# Editing an antibody against ferrous iron transport protein A

The binder covers a surface of strands and loops, bordered by helices, on ferrous iron transport protein A from Alphaproteobacteria. It is an antibody Fv, with heavy and light chains each numbered sequentially. All structures and binding outcomes here are computed, not measured.

Target sequence: MQTSCISVKQLFELVNIEIRMNITQLSKGDIARITDVTGTDAVVCAKLREIGFAEGDEVEIMHYGPLGRKPICVRLNHTLIALRPIEAQNIEVELLGGL

Starting design: VH: QVQLVQSGAEVKKPGSSVKVSCKASGGTLSNYIIGWVRQAPGQGLEWVGSVDAEDGETNYARKFQGRVTITADKSSNIAYMELTSLRFEDTAVYYCARFPDGLFEYPDLGEFPNDYVWGQGTTVTVSS VL: QSALTQPPSASGSPGQSVTISCTGTYNDIDRLDNVSWYQQHAGKVPKLMIFEVNIRPSGVPDRFSGSKSGNTASLTVSGLQAEDEADYYCSSGVGGTPVLVFGGGTKLTVL

Co-folded model of the target and the binder:
Amino acid sequence: MQTSCISVKQLFELVNIEIRMNITQLSKGDIARITDVTGTDAVVCAKLREIGFAEGDEVEIMHYGPLGRKPICVRLNHTLIALRPIEAQNIEVELLGGL
Amino acid sequence: QVQLVQSGAEVKKPGSSVKVSCKASGGTLSNYIIGWVRQAPGQGLEWVGSVDAEDGETNYARKFQGRVTITADKSSNIAYMELTSLRFEDTAVYYCARFPDGLFEYPDLGEFPNDYVWGQGTTVTVSS
Amino acid sequence: QSALTQPPSASGSPGQSVTISCTGTYNDIDRLDNVSWYQQHAGKVPKLMIFEVNIRPSGVPDRFSGSKSGNTASLTVSGLQAEDEADYYCSSGVGGTPVLVFGGGTKLTVL
């Protein structure tokens, strides 16, 4: 519903959108914790979970590749994983600590 | 151990087309971007364009927009570059190269794997 | 018009260091964090030596290093060896897309 009046529920959803992050919104060196692996492509999300992306795990952007800043190379706990941006968008995170 | 094996040399007339193949042997094109780079005799490297082997998304250098078509077939493990309306200036060696794109898991060794493989090159000569 | 300017040649004696520059033009200054370096021996295919300014893929000797200052990226080859004689190309992306622009190349001679 697109109106000039926003309910408390709609305002809460807008605030949550502003604090929701996915991996593509991190900077190199940010350490974050996975809060969800979700998206409309069930095959991609199943692959990400099969690789090991799970709620509670740590991620950090380590570097980017030479072609179009692809892939996004992340540390998942102690493993290096290469992701396309469209795959990384499915991995919701929250920043860990203040740095 | 992985090789990109390209089709053989071509001699073409101006105004015609050439289609160069690039087959992965001992490896796959899945989850890679396949890029094409050319090198005219005595000249430097020049980017032609690329295709994402997973979804078919292409990105062409502006100079080649409208004359090049780059495709990849995951089932056959072959990528193609077709260049149309050939000119004398298109005489070059054409290389394919694969660039890792996504869904790869690497050991955490503190080193970055060298997974950037180039084909041997295909000489295309445009001559009357 | 995006162009990467390299000196056409560079030289050094065995054991010394040489630095090859790669200077961006009008629209490249923000993209030099995505600079790569390729080595090409005569008659051979190119090889990726450095990406993202200073990262070496495995198998590239640590005497090859990269850096950036302002709109100029640099490849430094220390402890020069005869096999370092080759052409060296910098490259950078265009607008964050998977489209590359190469510099004109630098012929490195080991004296």

Initially, heavy CDR-H3 runs along target residues Thr79 to Arg84, while both chains surround the target's Pro66 and Leu67. Each variant is made from, and compared with, the best design so far.

## Heavy Leu103Phe and Tyr106Arg

A colleague thinks heavy Leu103Phe with Tyr106Arg weakens predicted binding. Is that true?

Result: Yes, it is predicted to weaken. In CDR-H3, Phe103 keeps leucine's backbone hydrogen bond to target Ala82 but leaves target Glu87. Arg106 loses tyrosine's packing and backbone bond with target Leu80, a nonpolar partner that probably suits a charged side chain poorly.

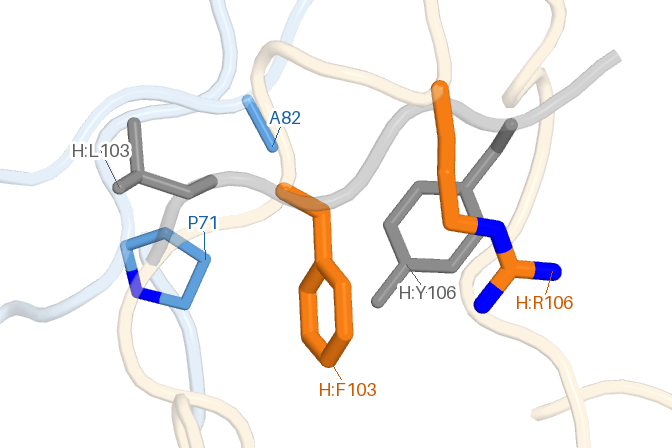
Heavy Leu103Phe and Tyr106Arg near target Pro71 and Ala82, with the old binder overlaid on the new pose, old side chains gray, new ones orange and target residues blue. These views use one predicted model apiece and draw its polar contacts as dashes; the text goes by what most predictions agree on, which may be fewer bonds.

## Heavy Asp101Phe and Phe112His

Would you expect heavy Asp101Phe with Phe112His to destabilise the complex?

Result: Yes, it is likely destabilised. In CDR-H3, Phe101 trades a salt bridge with target Arg84 for packing against target Lys70, and His112 adds a hydrogen bond to target His63. Heavy Leu103 loses its backbone bond to target Ala82, suggesting a disturbed loop.

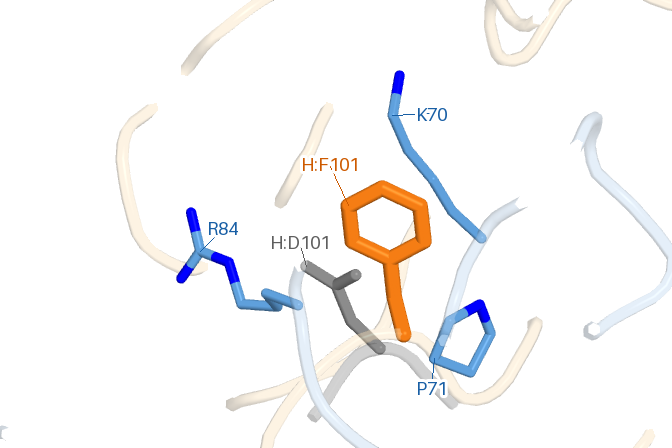
Heavy Asp101Phe beside target Lys70, Pro71 and Arg84.

## Heavy Phe99His and Pro100Ile

What affinity change is expected from heavy Phe99His with Pro100Ile?

Result: A large predicted decrease. His99 still meets target Pro66 and Leu67, and position 100 remains marginal, so contacts explain little. A more polar ring on this nonpolar patch, or losing proline's rigidity in CDR-H3, may be responsible.

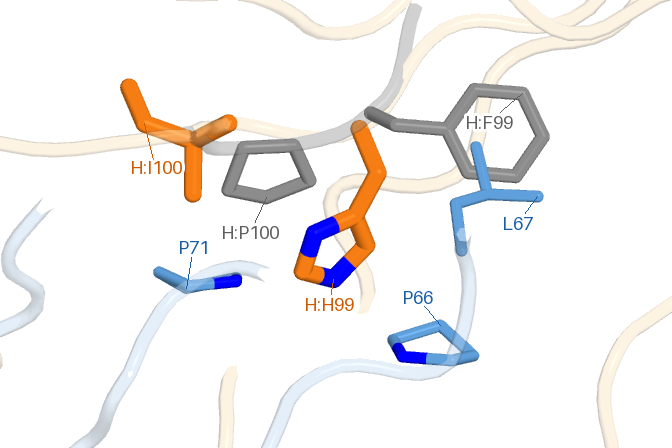
Heavy Phe99His and Pro100Ile near target Pro66, Leu67 and Pro71.

## Heavy Pro100Ser, light Ser36Gly and Thr97Asn

Does predicted binding increase, decrease or hold with heavy Pro100Ser plus light Ser36Gly and Thr97Asn?

Result: It decreases. These positions, in CDR-H3, CDR-L1 and CDR-L3, at most graze the target before and after. Removing a proline and adding a glycine could loosen the loops.

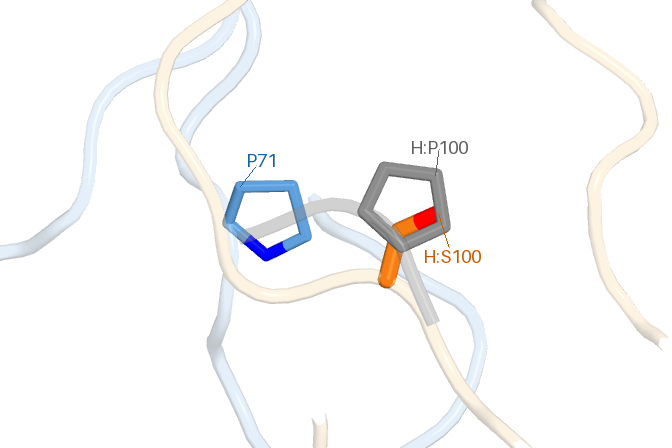
Heavy Pro100Ser near target Pro71.

## Heavy Gly102Tyr and Phe104Arg

If the best design so far acquires heavy Gly102Tyr and Phe104Arg, which way does predicted binding move?

Result: Downward, most likely. Arg104 keeps its backbone bond to target Ala82 but loses phenylalanine's packing, and heavy Leu103 loses its own bond there. Gly102 lies close to several target residues, so tyrosine may crowd this stretch of CDR-H3.

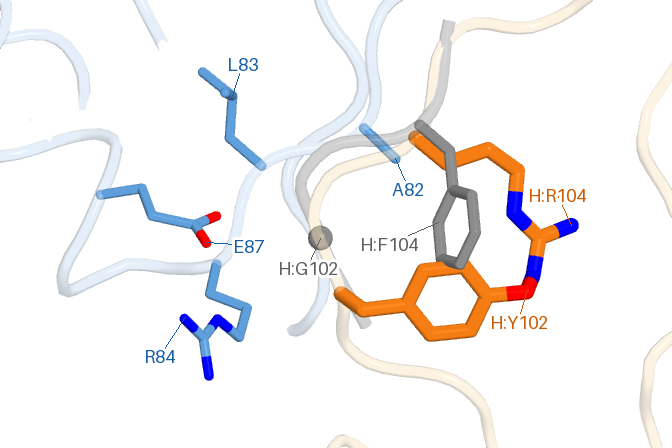
Heavy Gly102Tyr and Phe104Arg beside target Ala82, Leu83, Arg84 and Glu87.

## Heavy Gly102Asn and Tyr106Thr

Report the expected binding outcome of heavy Gly102Asn with Tyr106Thr.

Result: Likely much impaired. Asn102 gains packing against target Arg84, but the short Thr106 lets go of target Leu80, and heavy Phe104 loses its backbone bond to target Ala82. CDR-H3 appears to peel partly away from the strand.

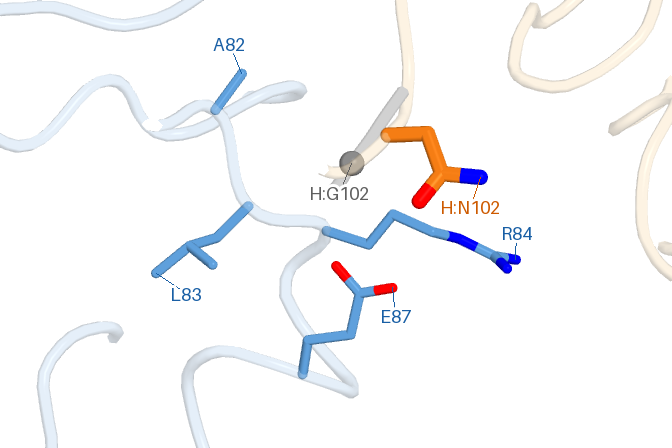
Heavy Gly102Asn beside target Ala82, Leu83, Arg84 and Glu87.

## Heavy Tyr106Leu and Tyr116Gly, light Phe51Ala

Is a colleague right that heavy Tyr106Leu and Tyr116Gly with light Phe51Ala lower predicted affinity?

Result: Yes, the predicted loss is large. Leu106 preserves both packing and backbone bonding with target Leu80. However, Gly116 in CDR-H3 leaves target Pro66, and framework Ala51 leaves target His63, Tyr64 and Pro66. Removing two rings from this patch is the likelier cause.

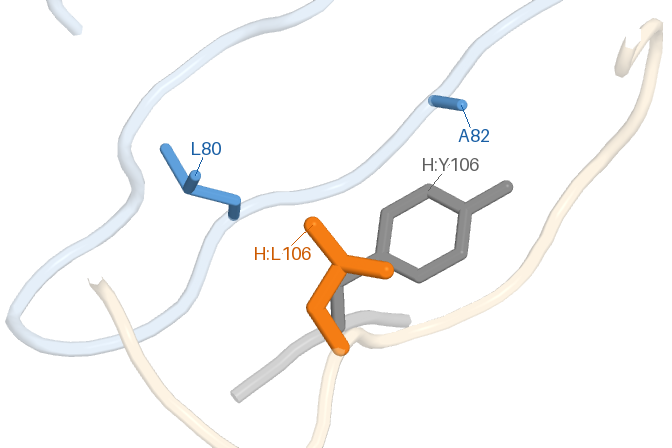
Heavy Tyr106Leu beside target Leu80 and Ala82.

## Heavy Ile33Tyr, light Glu52Val

Should heavy Ile33Tyr with light Glu52Val destabilise the modelled complex?

Result: Yes, severely. Tyr33 in CDR-H1 keeps target Leu67 and adds a hydrogen bond to target Lys70. In CDR-L2, valine retains only target His63, giving up glutamate's salt bridge to target Lys28 and bond to the target Tyr64 backbone. Those polar losses plausibly dominate.

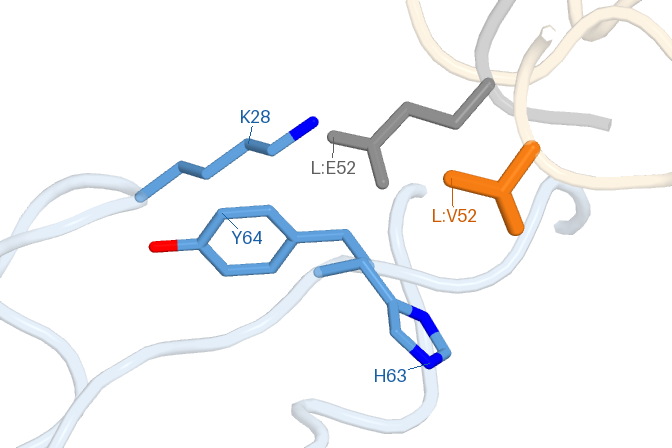
Light Glu52Val beside target Lys28, His63 and Tyr64.

## Heavy Pro100Arg and Phe112Glu

How is affinity expected to change with heavy Pro100Arg and Phe112Glu?

Result: A decrease is predicted. Arg100 only brushes target Pro71, while Glu112 loses the ring's packing against target His63. Every replacement of heavy Pro100 has fared worse, though always alongside other edits.

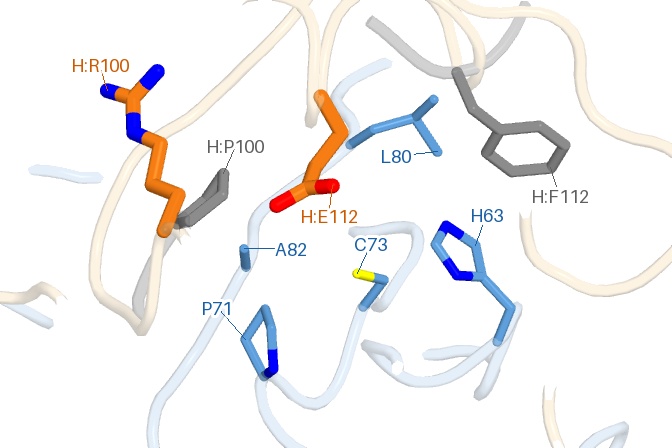
Heavy Pro100Arg and Phe112Glu near target His63, Pro71, Cys73, Leu80 and Ala82.

## Heavy Asp101Ala, light Val94Pro

Classify predicted binding with heavy Asp101Ala and light Val94Pro as increased, decreased or unchanged.

Result: Increased, and both edits carry forward. Ala101 still touches target Arg84 without the salt bridge, while heavy Asp52 and Glu57 gain bridges to target Lys70. Position 94 has no steady target contact either way, but proline may stiffen CDR-L3. Neither edit can be credited alone.

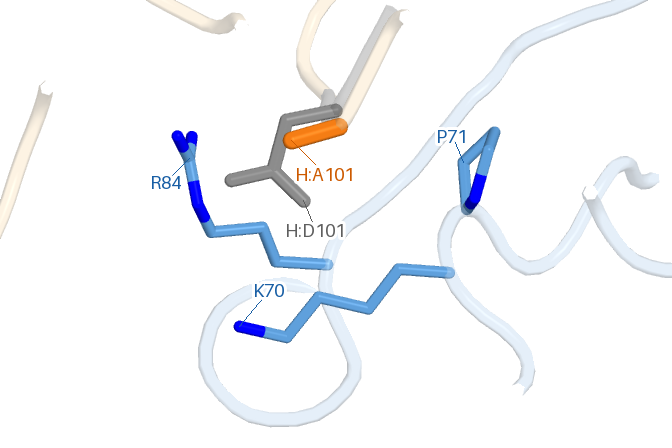
Heavy Asp101Ala beside target Lys70, Pro71 and Arg84.

## Heavy Ala101Phe, light Leu32Pro

Suppose the best design so far gains heavy Ala101Phe and light Leu32Pro: where does predicted binding go?

Result: Sharply downward. Phe101 lies against target Lys70 as well as Arg84, while heavy Asp52 loses its bridge to that lysine. The ring may obstruct polar partners, although Pro32, away from the target, could also distort CDR-L1.

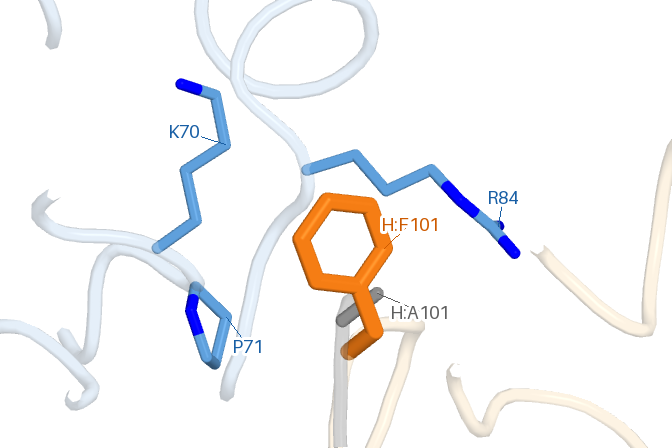
Heavy Ala101Phe beside target Lys70, Pro71 and Arg84.

## Heavy Asp52Glu, Phe99Ile and Glu105Ile

Give the expected binding outcome of heavy Asp52Glu, Phe99Ile and Glu105Ile.

Result: Likely impaired. In CDR-H2, the longer Glu52 bridges to target Lys70 but no longer to Arg84. Ile99 leaves target Pro66 and only grazes Leu67. Ile105 adds target Ile51 to its contact with Ile81, a nonpolar gain that apparently fails to compensate.

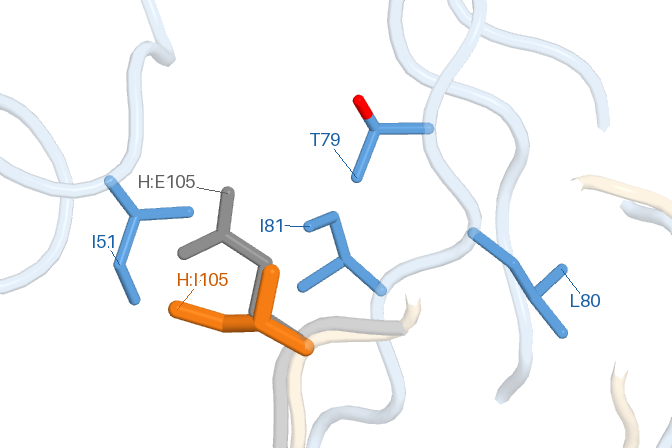
Heavy Glu105Ile beside target Ile51, Thr79, Leu80 and Ile81.

## Heavy Leu103Ile and Phe112Ile

A colleague expects heavy Leu103Ile with Phe112Ile to weaken binding. Do the predictions agree?

Result: No, predicted binding is comparable, and the edits are not kept. Ile103 gains packing with target Lys47, Ile51 and Leu83 but loses the backbone bond to target Ala82. Ile112 keeps target His63 but leaves Leu80. Gains and losses may cancel.

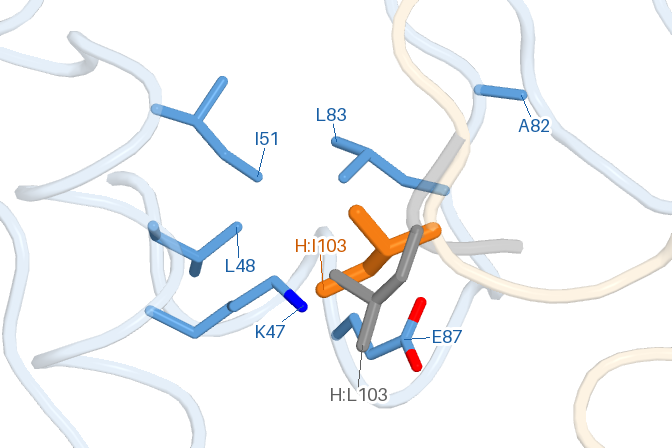
Heavy Leu103Ile among target Lys47, Leu48, Ile51, Ala82, Leu83 and Glu87.

## Heavy Glu105Arg and Tyr116Phe

Would you expect heavy Glu105Arg with Tyr116Phe to destabilise the complex?

Result: No, it is likely stabilised, and both edits carry forward. Arg105 keeps target Ile81 and reaches the backbone of target Ile51, where it can donate a hydrogen bond. Phe116 still covers target Pro66, suggesting the hydroxyl is dispensable. Either edit could supply the gain.

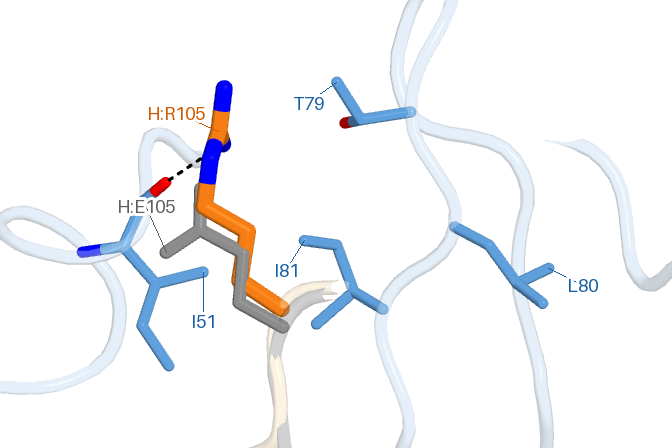
Heavy Glu105Arg beside target Ile51, Thr79, Leu80 and Ile81.

## Heavy Pro107Asp, light Phe51Ala

What is the expected affinity change for heavy Pro107Asp with light Phe51Ala?

Result: A predicted decrease. Asp107 in CDR-H3 loses proline's faint contact with target His78 and Thr79. Alanine cannot replace the light-chain ring against target His63, Gly65 and Pro66, probably the greater loss.

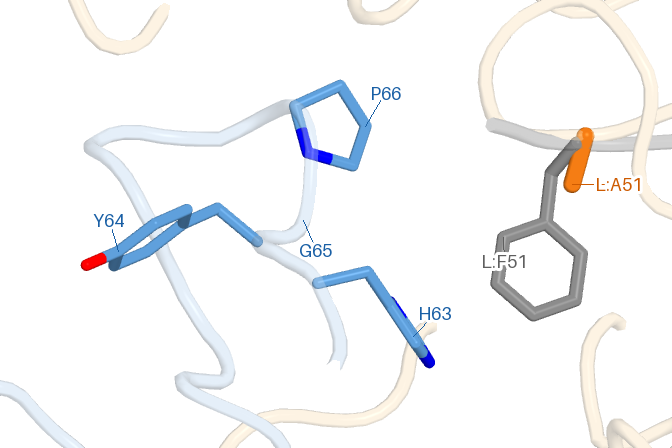
Light Phe51Ala beside target His63, Tyr64, Gly65 and Pro66.

## Heavy Phe104Leu, light Gly95Pro and Pro98Ser

Is predicted binding increased, decreased or unchanged by heavy Phe104Leu with light Gly95Pro and Pro98Ser?

Result: Increased, and all three carry forward. Leu104 keeps the backbone bond to target Ala82. In CDR-L3, Pro95 now brushes target Gly68, and Ser98 exchanges a faint contact with target Leu67 for a hydrogen bond to Lys70, which heavy Asp52 releases. Heavy Ala101 gains a backbone bond to target Arg84, and heavy Leu103 reaches target Lys47 and Leu48. Together, the edits may seat both loops better.

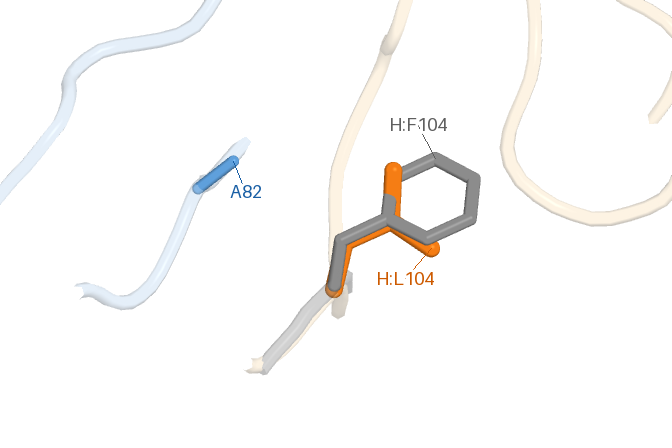
Heavy Phe104Leu beside target Ala82.

## Heavy Phe99Ile and Arg105Ile

If heavy Phe99Ile and Arg105Ile are introduced, which way does predicted binding move?

Result: Probably nowhere, and the edits are not kept. Ile99 again withdraws from target Pro66, while Ile105 adds target Ile51 and Thr79 to Ile81, perhaps balancing that loss. The earlier variant with both isoleucines fared worse, hinting at a cost from heavy Asp52Glu, although the backgrounds differ.

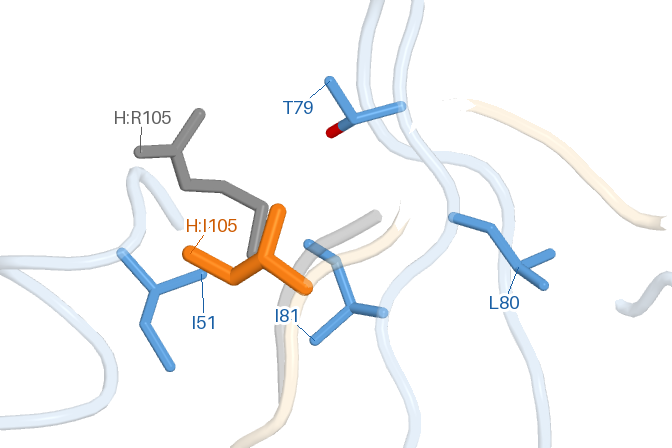
Heavy Arg105Ile beside target Ile51, Thr79, Leu80 and Ile81.

## The final design

The best design overall carries heavy Asp101Ala, Phe104Leu, Glu105Arg and Tyr116Phe with light Val94Pro, Gly95Pro and Pro98Ser. It is predicted to bind far better than the start, with a confidently modelled interface.

Final sequence: VH: QVQLVQSGAEVKKPGSSVKVSCKASGGTLSNYIIGWVRQAPGQGLEWVGSVDAEDGETNYARKFQGRVTITADKSSNIAYMELTSLRFEDTAVYYCARFPAGLLRYPDLGEFPNDFVWGQGTTVTVSS VL: QSALTQPPSASGSPGQSVTISCTGTYNDIDRLDNVSWYQQHAGKVPKLMIFEVNIRPSGVPDRFSGSKSGNTASLTVSGLQAEDEADYYCSSGPPGTSVLVFGGGTKLTVL

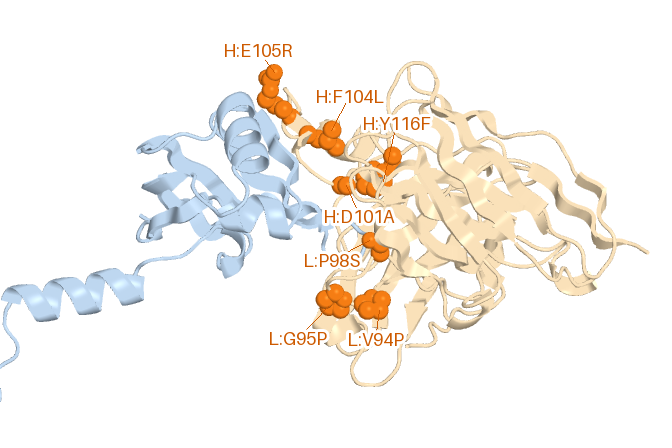
The whole final complex, with the target pale blue, the binder pale orange and side chains that differ from the start as orange spheres.

## What this target wants

Because edits came in groups, preferences at single positions are inferences. The predictions favor a CDR-H3 whose backbone pairs with target Leu80, Ala82 and Arg84. Along the heavy chain, that means small residues at 101 and 102, aliphatic ones at 103 and 104, arginine or perhaps isoleucine at 105, and a large hydrophobic side chain at 106.

Around target His63 to Leu67, they favor nonpolar cover from heavy 99, 112 and 116 and light 51. Phenylalanine serves at all four, though isoleucine appears tolerable at heavy 99 and 112. Polar partners complete the interface: heavy Asp52 for target Arg84, light Ser98 for target Lys70, and light Glu52 for the target's Tyr64 backbone and nearby basic residues.

The predictions argue against bulk at heavy 101 or 102, charge at heavy 106 or 112, replacing heavy Pro100 or light Glu52, and stripping the rings from around target Pro66.